# Mutations in a minibinder against phage shock protein A

Target, phage shock protein A from Bacillales: MGILKRIKNIVVADVHQTLDKIEKPVSMLKQYLRETEQQITKAEKALSHQYYLEKKYEALISETDALIAKRIRQAELAVSREEDQMAQLALQEKIVNEKKAELYRQQYEITKEQTATLYEQIDKLQKKYGELQYKELVLVSRLNAAQAIKESNRAIDSFHTESTAKGFARIESYVQKLEAETAASNYFYNLKSPNQQEVLDQNLQEEVKRELEKLKENK

Starting minibinder: SARLEELNIRFEQLMNIMRWRMNRSAYRAVGDGDPDSIAALAASIDDFEDYLDSVERNPEISPRTREMVERDYETVRKAKAVLAALQ

Structure prediction before any mutation:
């Protein structure tokens, strides 16, 4: 058994151990992301209903205020014509509608408070989702890099042209996937605060550097 | 006025929700890569951009809301780059 085959076996074993260490946390993060997404979707449907209720009460208040204004004008006209019974009827309807409008305003304010509370909950869930999403993309990028190294080692070991071509095609596929994931990671990263963005960049770059140095040491 | 402030808060809340929906569609399209997920991303980009256009054209938006609209046009542009990379 040649020294090159022993070195190659060591590198392959290290890649397999690294893949196992990453694949389980990625699976758990994907499950957390699905669960958090479902919670956000449910809360967004509830928030959409709250916005509908706010608009409904706005319309009811507007209609009732218009009736109040109409009855005020009718009462003023009846008084100017010395028609006291008609003035009294218009004022009775004005008062009834003023009480209605007050109830609608009270419900409108309650609905606005509930909407604000629900939005705060959605905001917290969305921040949690973004943090988990970025973490998952970082780990998936590491997983794809490790898989590309594994396939490169297989391609290097083959002296058959067909096997080498298949190995390079697999490497190209992993690189293309990594490039798409990098574009996606940059997109989601730019949705965070500048300070948080800088910390995540430094952590990713440092982790990639450590993994590269480990691979170089194992030649 | 208080009424205008409440209107601008509503615009900002809906922008945040639609932005997050677009982000979720982009994540699914990148992860799954199937034509339905890519089409859903395209639709969410169009929906958000249309909403931004309607908010931007409202003369009563606050300077803060206008600044958010401008930032979100940039977010839409970046989401379009993700979509292009998947097609």
């Amino acid at each position: 058994m040649g020294i090159l085959k022993r070195i190659k076996n060591i590198v392959v074993a290290d890649v397999h151990q690294t893949l196992d260490k990453i694949e389980k946390p990625v699976s758990m993060l994907k499950q957390y992301l699905r669960e958090t997404e479902q919670q956000i979707t449910k809360a967004e449907k509830a928030l959409s209903h709250q916005y509908y209720l706010e608009k409904k009460y706005e319309a009811l208040i507007s209609e009732t205020d218009a009736l109040i204004a109409k009855r005020i004008r009718q009462a003023e006209l009846a008084v100017s014509r010395e028609e006291d019974q008609m003035a009294q009827l218009a004022l009775q309807e004005k008062i009834v509608n003023e009480k209605k409008a007050e109830l609608y305003r009270q419900q409108y304010e309650i609905t606005k408070e509930q909407t604000a509370t629900l939005y705060e909950q959605i905001d917290k869930l969305q921040k949690k989702y973004g943090e988990l999403q970025y973490k998952e993309l970082v780990l998936v990028s590491r997983l794809n890099a490790a898989q590309a190294i594994k396939e490169s080692n297989r391609a290097i070991d083959s002296f058959h042209t067909e096997s080498t071509a298949k190995g390079f095609a697999r490497i190209e596929s992993y690189v293309q996937k990594l490039e798409a994931e990098t574009a996606a990671s940059n997109y989601f990263y730019n949705l965070k605060s500048p300070n948080q963005q800088e910390v995540l960049d430094q952590n990713l770059q440092e982790e990639v550097k450590r993994e590269l140095e480990k691979l170089k040491e194992n030649k | 006025s208080a009424r205008l402030e409440e209107l601008n808060i509503r615009f900002e809340q809906l922008m945040n929700i639609m932005r997050w929906r677009m982000n979720r569609s982009a994540y699914r399209a990148v992860g799954d890569g199937d034509p339905d997920s890519i089409a859903a991303l395209a639709a969410s980009i169009d929906d958000f951009e249309d909403y931004l256009d309607s908010v931007e054209r409202n003369p009563e938006i606050s300077p803060r809301t206008r600044e958010m609209v401008e930032r979100d046009y940039e977010t839409v542009r970046k989401a379009k780059a993700v979509l292009a990379a998947l097609q």

All structures and outcomes here are computed predictions, with no laboratory measurement behind them.

## Contacts along binder helices 1 and 3

I17E, when placed in the starting design, is predicted to be strongly unfavorable to binding. Binder Ile17 sits midway along helix 1 and rests against target Glu44 and Leu47. The mutant cannot be placed reliably on the target, so its contacts are unknown. Glutamate probably costs the binder a nonpolar contact while bringing a negative charge up to target Glu44. The starting design remains the running best.

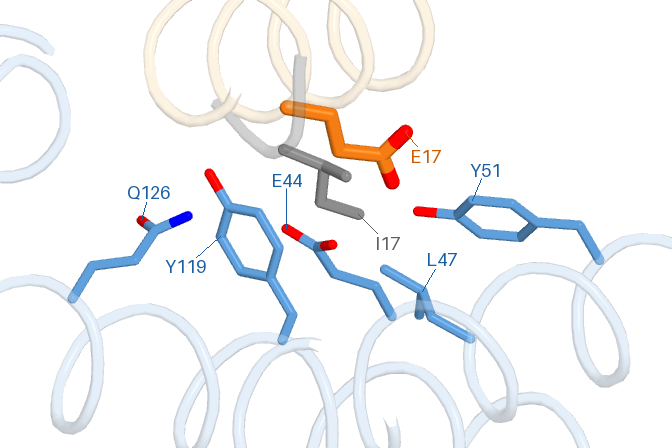
I17E among target Glu44, Leu47, Tyr51, Tyr119 and Gln126, with the old side chain in gray, the new one in orange and target residues in blue. Here and below, any dashes link polar atoms that lie close in one sampled model; the discussion ignores those that don't recur across predictions.

Set against the running best, A79L is predicted to match it. Binder position 79 lies on helix 3, where both alanine and leucine lean on target Tyr187. The binder shifts, its Arg24 gaining contact with target Tyr129 as its Asn23 leaves target Leu191. The larger side chain finds no new partner, and the changes elsewhere may cancel out. Ala79 is kept.

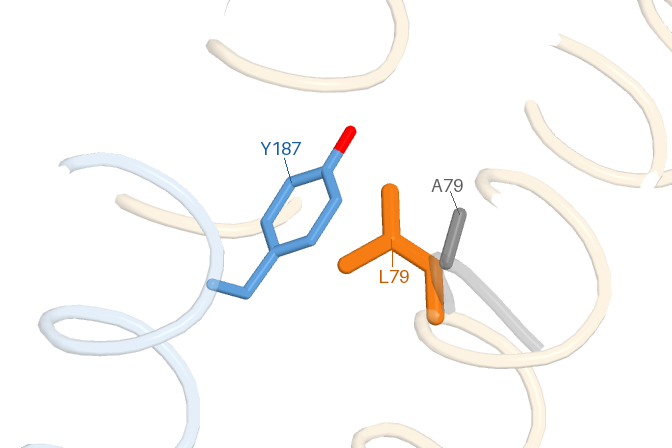
A79L beside target Tyr187.

G31I versus the running best gives the mutant a large advantage in predicted binding. Binder Gly31, near the end of helix 1, has no lasting contact with the target. Isoleucine only grazes target Glu136 and Leu137, but the binder settles into a different position. Binder Ile17 now reaches target Tyr119, and binder Arg21 adds a salt bridge to target Glu37 and a hydrogen bond to Thr41. In exchange, binder Asn23 and Thr75 no longer lie against target Tyr187, and binder Arg28 loses its salt bridge to target Glu37.

So light a direct contact seems too little to explain the gain. Replacing a flexible glycine may steady the helix, and the new position may suit the middle of the interface better. G31I is carried forward in the new running best.

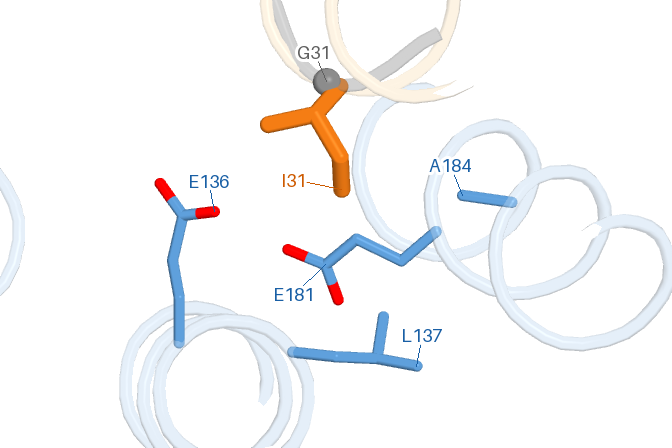
G31I near target Glu136, Leu137, Glu181 and Ala184, with the old binder laid onto the new pose.

## The body of helix 1 and target Tyr51 and Tyr119

In the running best, Q13I appears strongly unfavorable to predicted binding. Binder Gln13 makes a hydrogen bond to target Tyr51 and lies against Tyr119. Isoleucine keeps the Tyr119 contact but has no polar group for the hydrogen bond. The binder moves, and the three contacts that its Ile17 and Arg21 gained with G31I disappear, although its Asn16 gains packing with target Tyr119 and a hydrogen bond to Gln126. This suggests that the glutamine amide helps hold the helix in register. Gln13 stays.

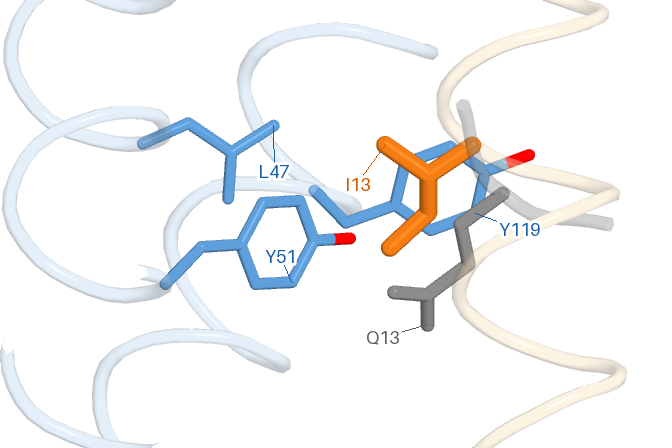
Q13I with target Leu47, Tyr51 and Tyr119.

The L14I mutant stands about level with the running best in modelled binding. Binder Leu14 brushes target Tyr51, and isoleucine sits more fully against the ring. The two side chains are equal in size and both nonpolar, which may be why the closer fit makes no clear difference. The running best is unchanged.

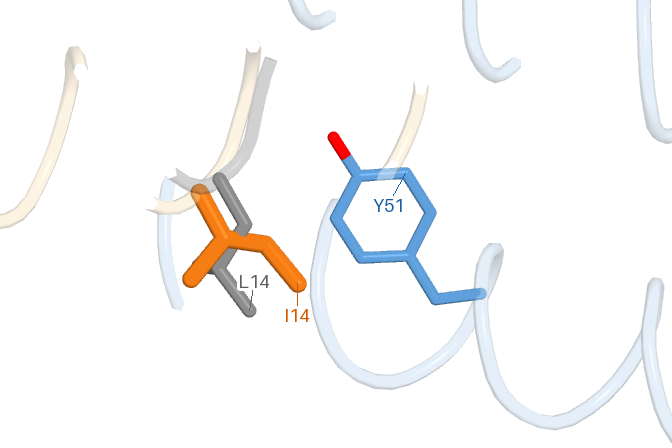
L14I next to target Tyr51.

R10Y/Q13W versus the running best leaves a large predicted advantage with the running best. Binder Arg10 lies along target Tyr51 and forms a salt bridge with Glu54, while binder Gln13, one turn away, hydrogen-bonds to the same tyrosine. No dependable arrangement emerges for the mutant. The pair removes a positive charge and an amide, and two bulky rings may crowd the target's tyrosines, but the effects cannot be separated. Neither mutation is kept.

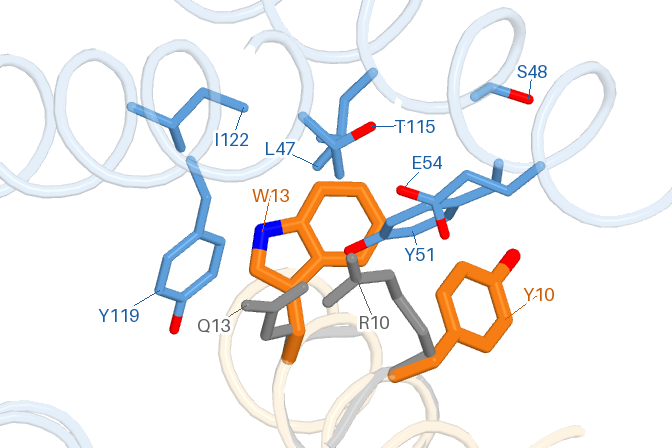
R10Y/Q13W laid onto the earlier design's pose, among target residues including Tyr51, Glu54 and Tyr119.

M18R, when placed in the running best, seems inconsequential for predicted binding. Neither methionine nor arginine at this helix 1 position holds a contact with the target. Nearby, binder Leu14 closes on target Tyr51, and binder Arg21 loses its hydrogen bond to target Thr41. The added charge is probably tolerated because it lies outside the contact surface. Met18 is retained.

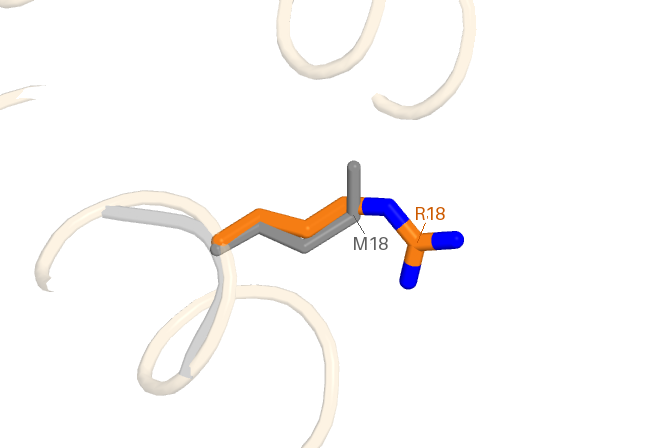
M18R with the old binder laid onto the new pose and no target residue close enough to be drawn.

Against the running best, Q13V/W20Y is predicted to underperform by a wide margin. Binder Trp20 spreads across target Ile40, Gln126 and Tyr129, and binder Gln13 links target Tyr51 and Tyr119. The mutant's position on the target is uncertain. Valine cannot supply the glutamine's hydrogen bond, and tyrosine offers less ring surface than tryptophan, so either or both could be responsible. The pair is dropped.

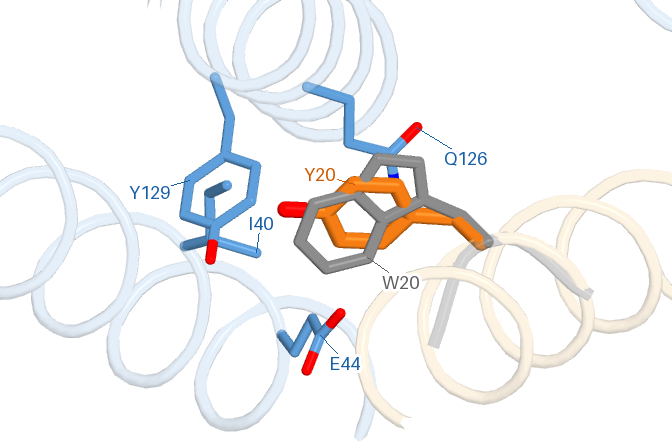
W20Y with target Ile40, Glu44, Gln126 and Tyr129, the mutant laid onto the earlier design's pose.

Between Q13S/R64Y and the running best, computed binding heavily favors the running best. Binder Arg64, on helix 3, has no regular partner on the target, and the mutant yields no trustworthy complex to inspect. Serine is polar but probably too short to reach target Tyr51 as binder Gln13 does. That reading agrees with Q13I, although an effect of R64Y on the binder's fold cannot be excluded. Neither mutation goes forward.

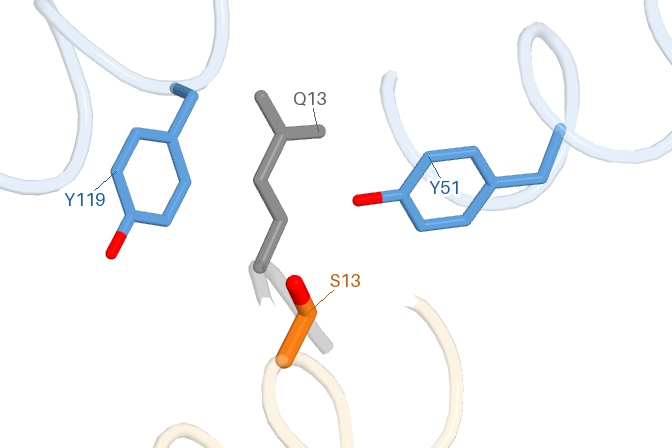
Q13S with target Tyr51 and Tyr119.

Q13T/W20H appears unfavorable to predicted binding when introduced into the running best. Binder Thr13 still meets target Tyr119 but makes no hydrogen bond to Tyr51. Binder His20 keeps only target Gln126, giving up Ile40 and Tyr129. As the helix shifts, binder Arg21 loses target Glu37 and Thr41, binder Arg24 trades packing against Glu37 for contact with target Ile40 and a salt bridge to Glu44, and binder Leu14 draws closer to target Tyr51.

Both smaller side chains may contribute to the loss. The contacts do not clearly explain why it is milder than in the other position 13 mutants. The running best keeps Gln13 and Trp20.

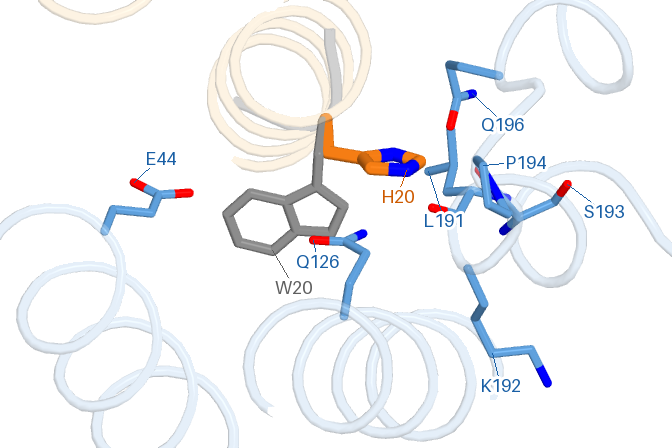
W20H among target residues including Glu44, Gln126 and Leu191.

I9M/N16M is expected to fall far short of the running best in binding. Binder Ile9 makes no sustained target contact, whereas binder Asn16 hydrogen-bonds to target Tyr119. The mutant has no well-defined placement. Exchanging a short amide for a longer, nonpolar side chain at position 16 is a plausible cause, but neither mutation is tested alone. Both are set aside.

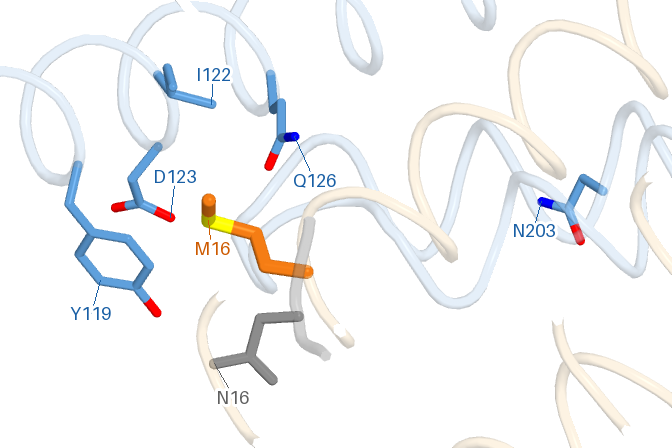
N16M near target Tyr119, Ile122, Asp123, Gln126 and Asn203.

I17P/Y27A versus the running best ends in a large modelled advantage for the running best. Binder Ile17 rests on target Glu44 and Tyr119, which proline only skims. Farther along helix 1, binder Tyr27 lies against target Gln133, Glu136 and Leu137, with hydrogen bonds to Glu136 and the Gln133 backbone. Alanine touches target Gln133 and Phe188 and makes neither bond.

In the shifted complex, binder Ile31 gains target Glu136 and binder Arg21 loses target Thr41. Proline tends to disrupt a helix and alanine removes a broad polar ring, so both may contribute. Neither is retained.

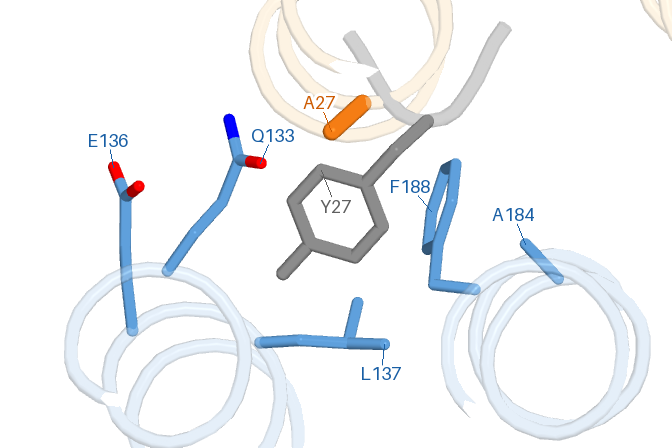
Y27A with target Gln133, Glu136, Leu137, Ala184 and Phe188.

## Toward the two ends of helix 1

Placed in the running best, E6D seems to leave predicted binding unchanged. Binder Glu6, near the start of helix 1, has only marginal contact with target Tyr108 and Lys112. The shorter aspartate forms a salt bridge with Lys112. An ion pair at the edge of an interface competes with water, which may explain why this one adds so little. The mutation is not adopted.

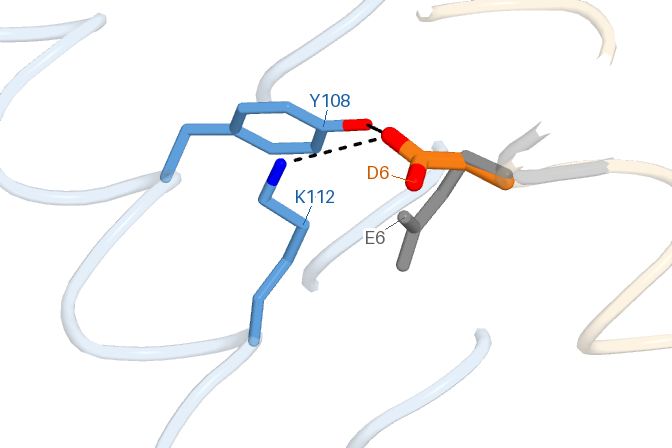
E6D near target Tyr108 and Lys112, with the old binder laid onto the new pose.

Compared with the running best, E6R/L14I is predicted to outperform it. Binder Arg6 replaces the glutamate's faint contacts with a salt bridge to target Glu54 and packing against Lys112, while binder Ile14 fits more closely on target Tyr51. Because L14I alone makes no clear difference in the same background, the gain probably comes from E6R, though the two may cooperate. Arginine has the length and charge to reach an acidic patch that would tend to repel glutamate. Both mutations join G31I in the running best.

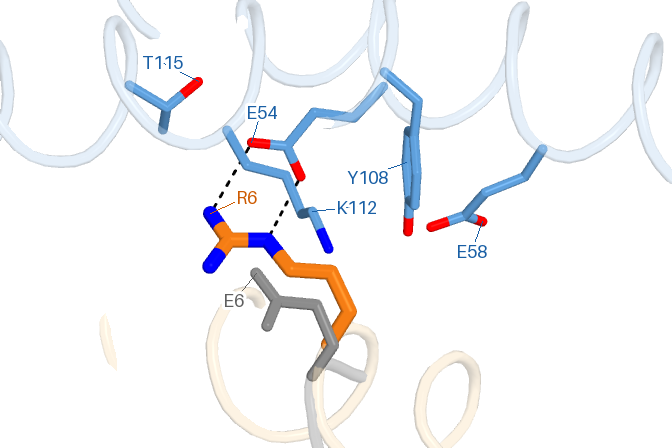
E6R among target Glu54, Glu58, Tyr108, Lys112 and Thr115.

R6G versus the new running best gives the advantage in computed binding to the running best. Glycine loses both the salt bridge to target Glu54 and the contact with Lys112, and binder Arg10 also loses a salt bridge to target Glu58. This supports a direct contribution from the arginine side chain, although glycine may also loosen the helix. Arg6 stays.

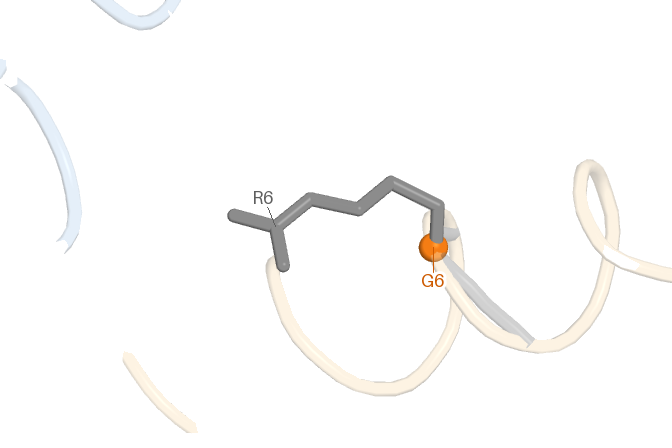
R6G with the old binder laid onto the new pose and no target residue near enough to be shown.

R24H/V30I, when placed in the running best, is predicted to be unfavorable to binding. Binder His24 preserves arginine's contacts with target Glu37 and Tyr129, including the hydrogen bond to Tyr129, but lacks the salt bridge to Glu37. Binder Val30 touches target Tyr174, whereas isoleucine meets target Ala180, Ala183 and Ala184. At the other end of the helix, binder Arg6 leaves target Glu54, hydrogen-bonds to Tyr108 and approaches the like charge of Lys112. Poorer charge pairing could explain the loss, but it cannot be assigned to one mutation. Neither is kept.

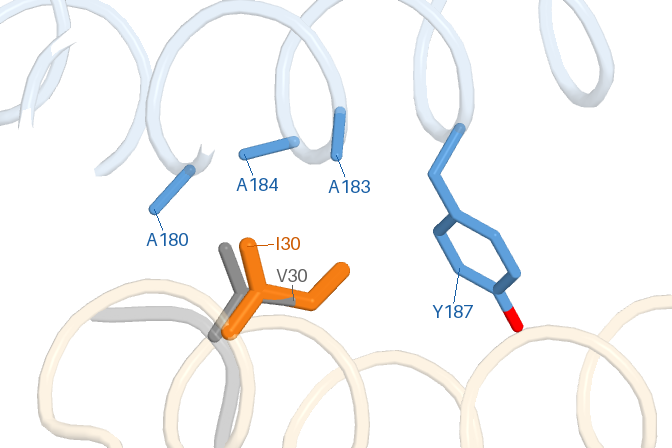
V30I near target Ala180, Ala183, Ala184 and Tyr187, with the old binder laid onto the new pose.

## The whole interface

The best design in the series is E6R/L14I/G31I. It ranks far above the starting design in predicted binding, and its interface is modelled with confidence.

Final sequence: SARLERLNIRFEQIMNIMRWRMNRSAYRAVIDGDPDSIAALAASIDDFEDYLDSVERNPEISPRTREMVERDYETVRKAKAVLAALQ

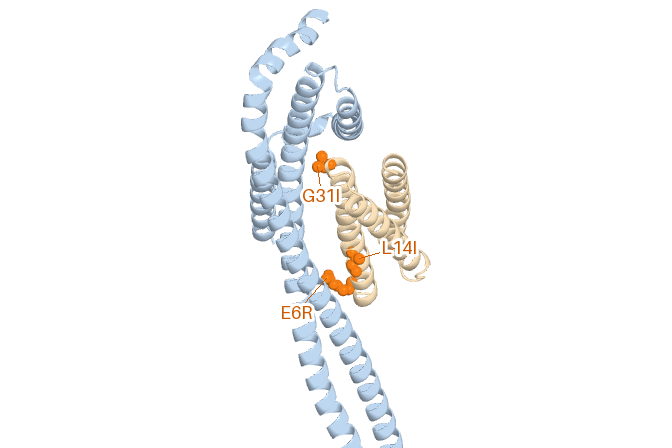
The whole final complex, with the target in pale blue, the binder in pale orange and the E6R/L14I/G31I side chains as orange spheres.

The predictions favor a binder that lays one long helix along the target's helices. All of the final contacts come from helix 1, where arginines meet two acidic patches. Binder Arg6 and Arg10 serve the patch formed by target Glu54 and Glu58, while binder Arg21 and Arg24 serve that formed by Glu37 and Glu44. The case for a long, positive side chain is most direct at position 6. Arg10 and Arg24 are changed only in double mutants, and the role of Arg21 rests on its contacts alone.

Around target Tyr51 and Tyr119, the predictions favor glutamine at binder position 13, a nonpolar side chain such as isoleucine at 17, and either leucine or isoleucine at 14. Double mutants suggest, less firmly, keeping the amide of binder Asn16, the broad ring of Trp20 and the hydrogen-bonding ring of Tyr27. At binder position 31, beside target Leu137, isoleucine is strongly preferred to glycine.

The changes to avoid, on these predictions, are replacing binder Gln13, putting an acid at position 17, removing the side chain at position 6, and probably introducing a mid-helix proline or shrinking the aromatic residues at 20 and 27. Little is expected from a positive charge at binder position 18 or from extra bulk at position 79.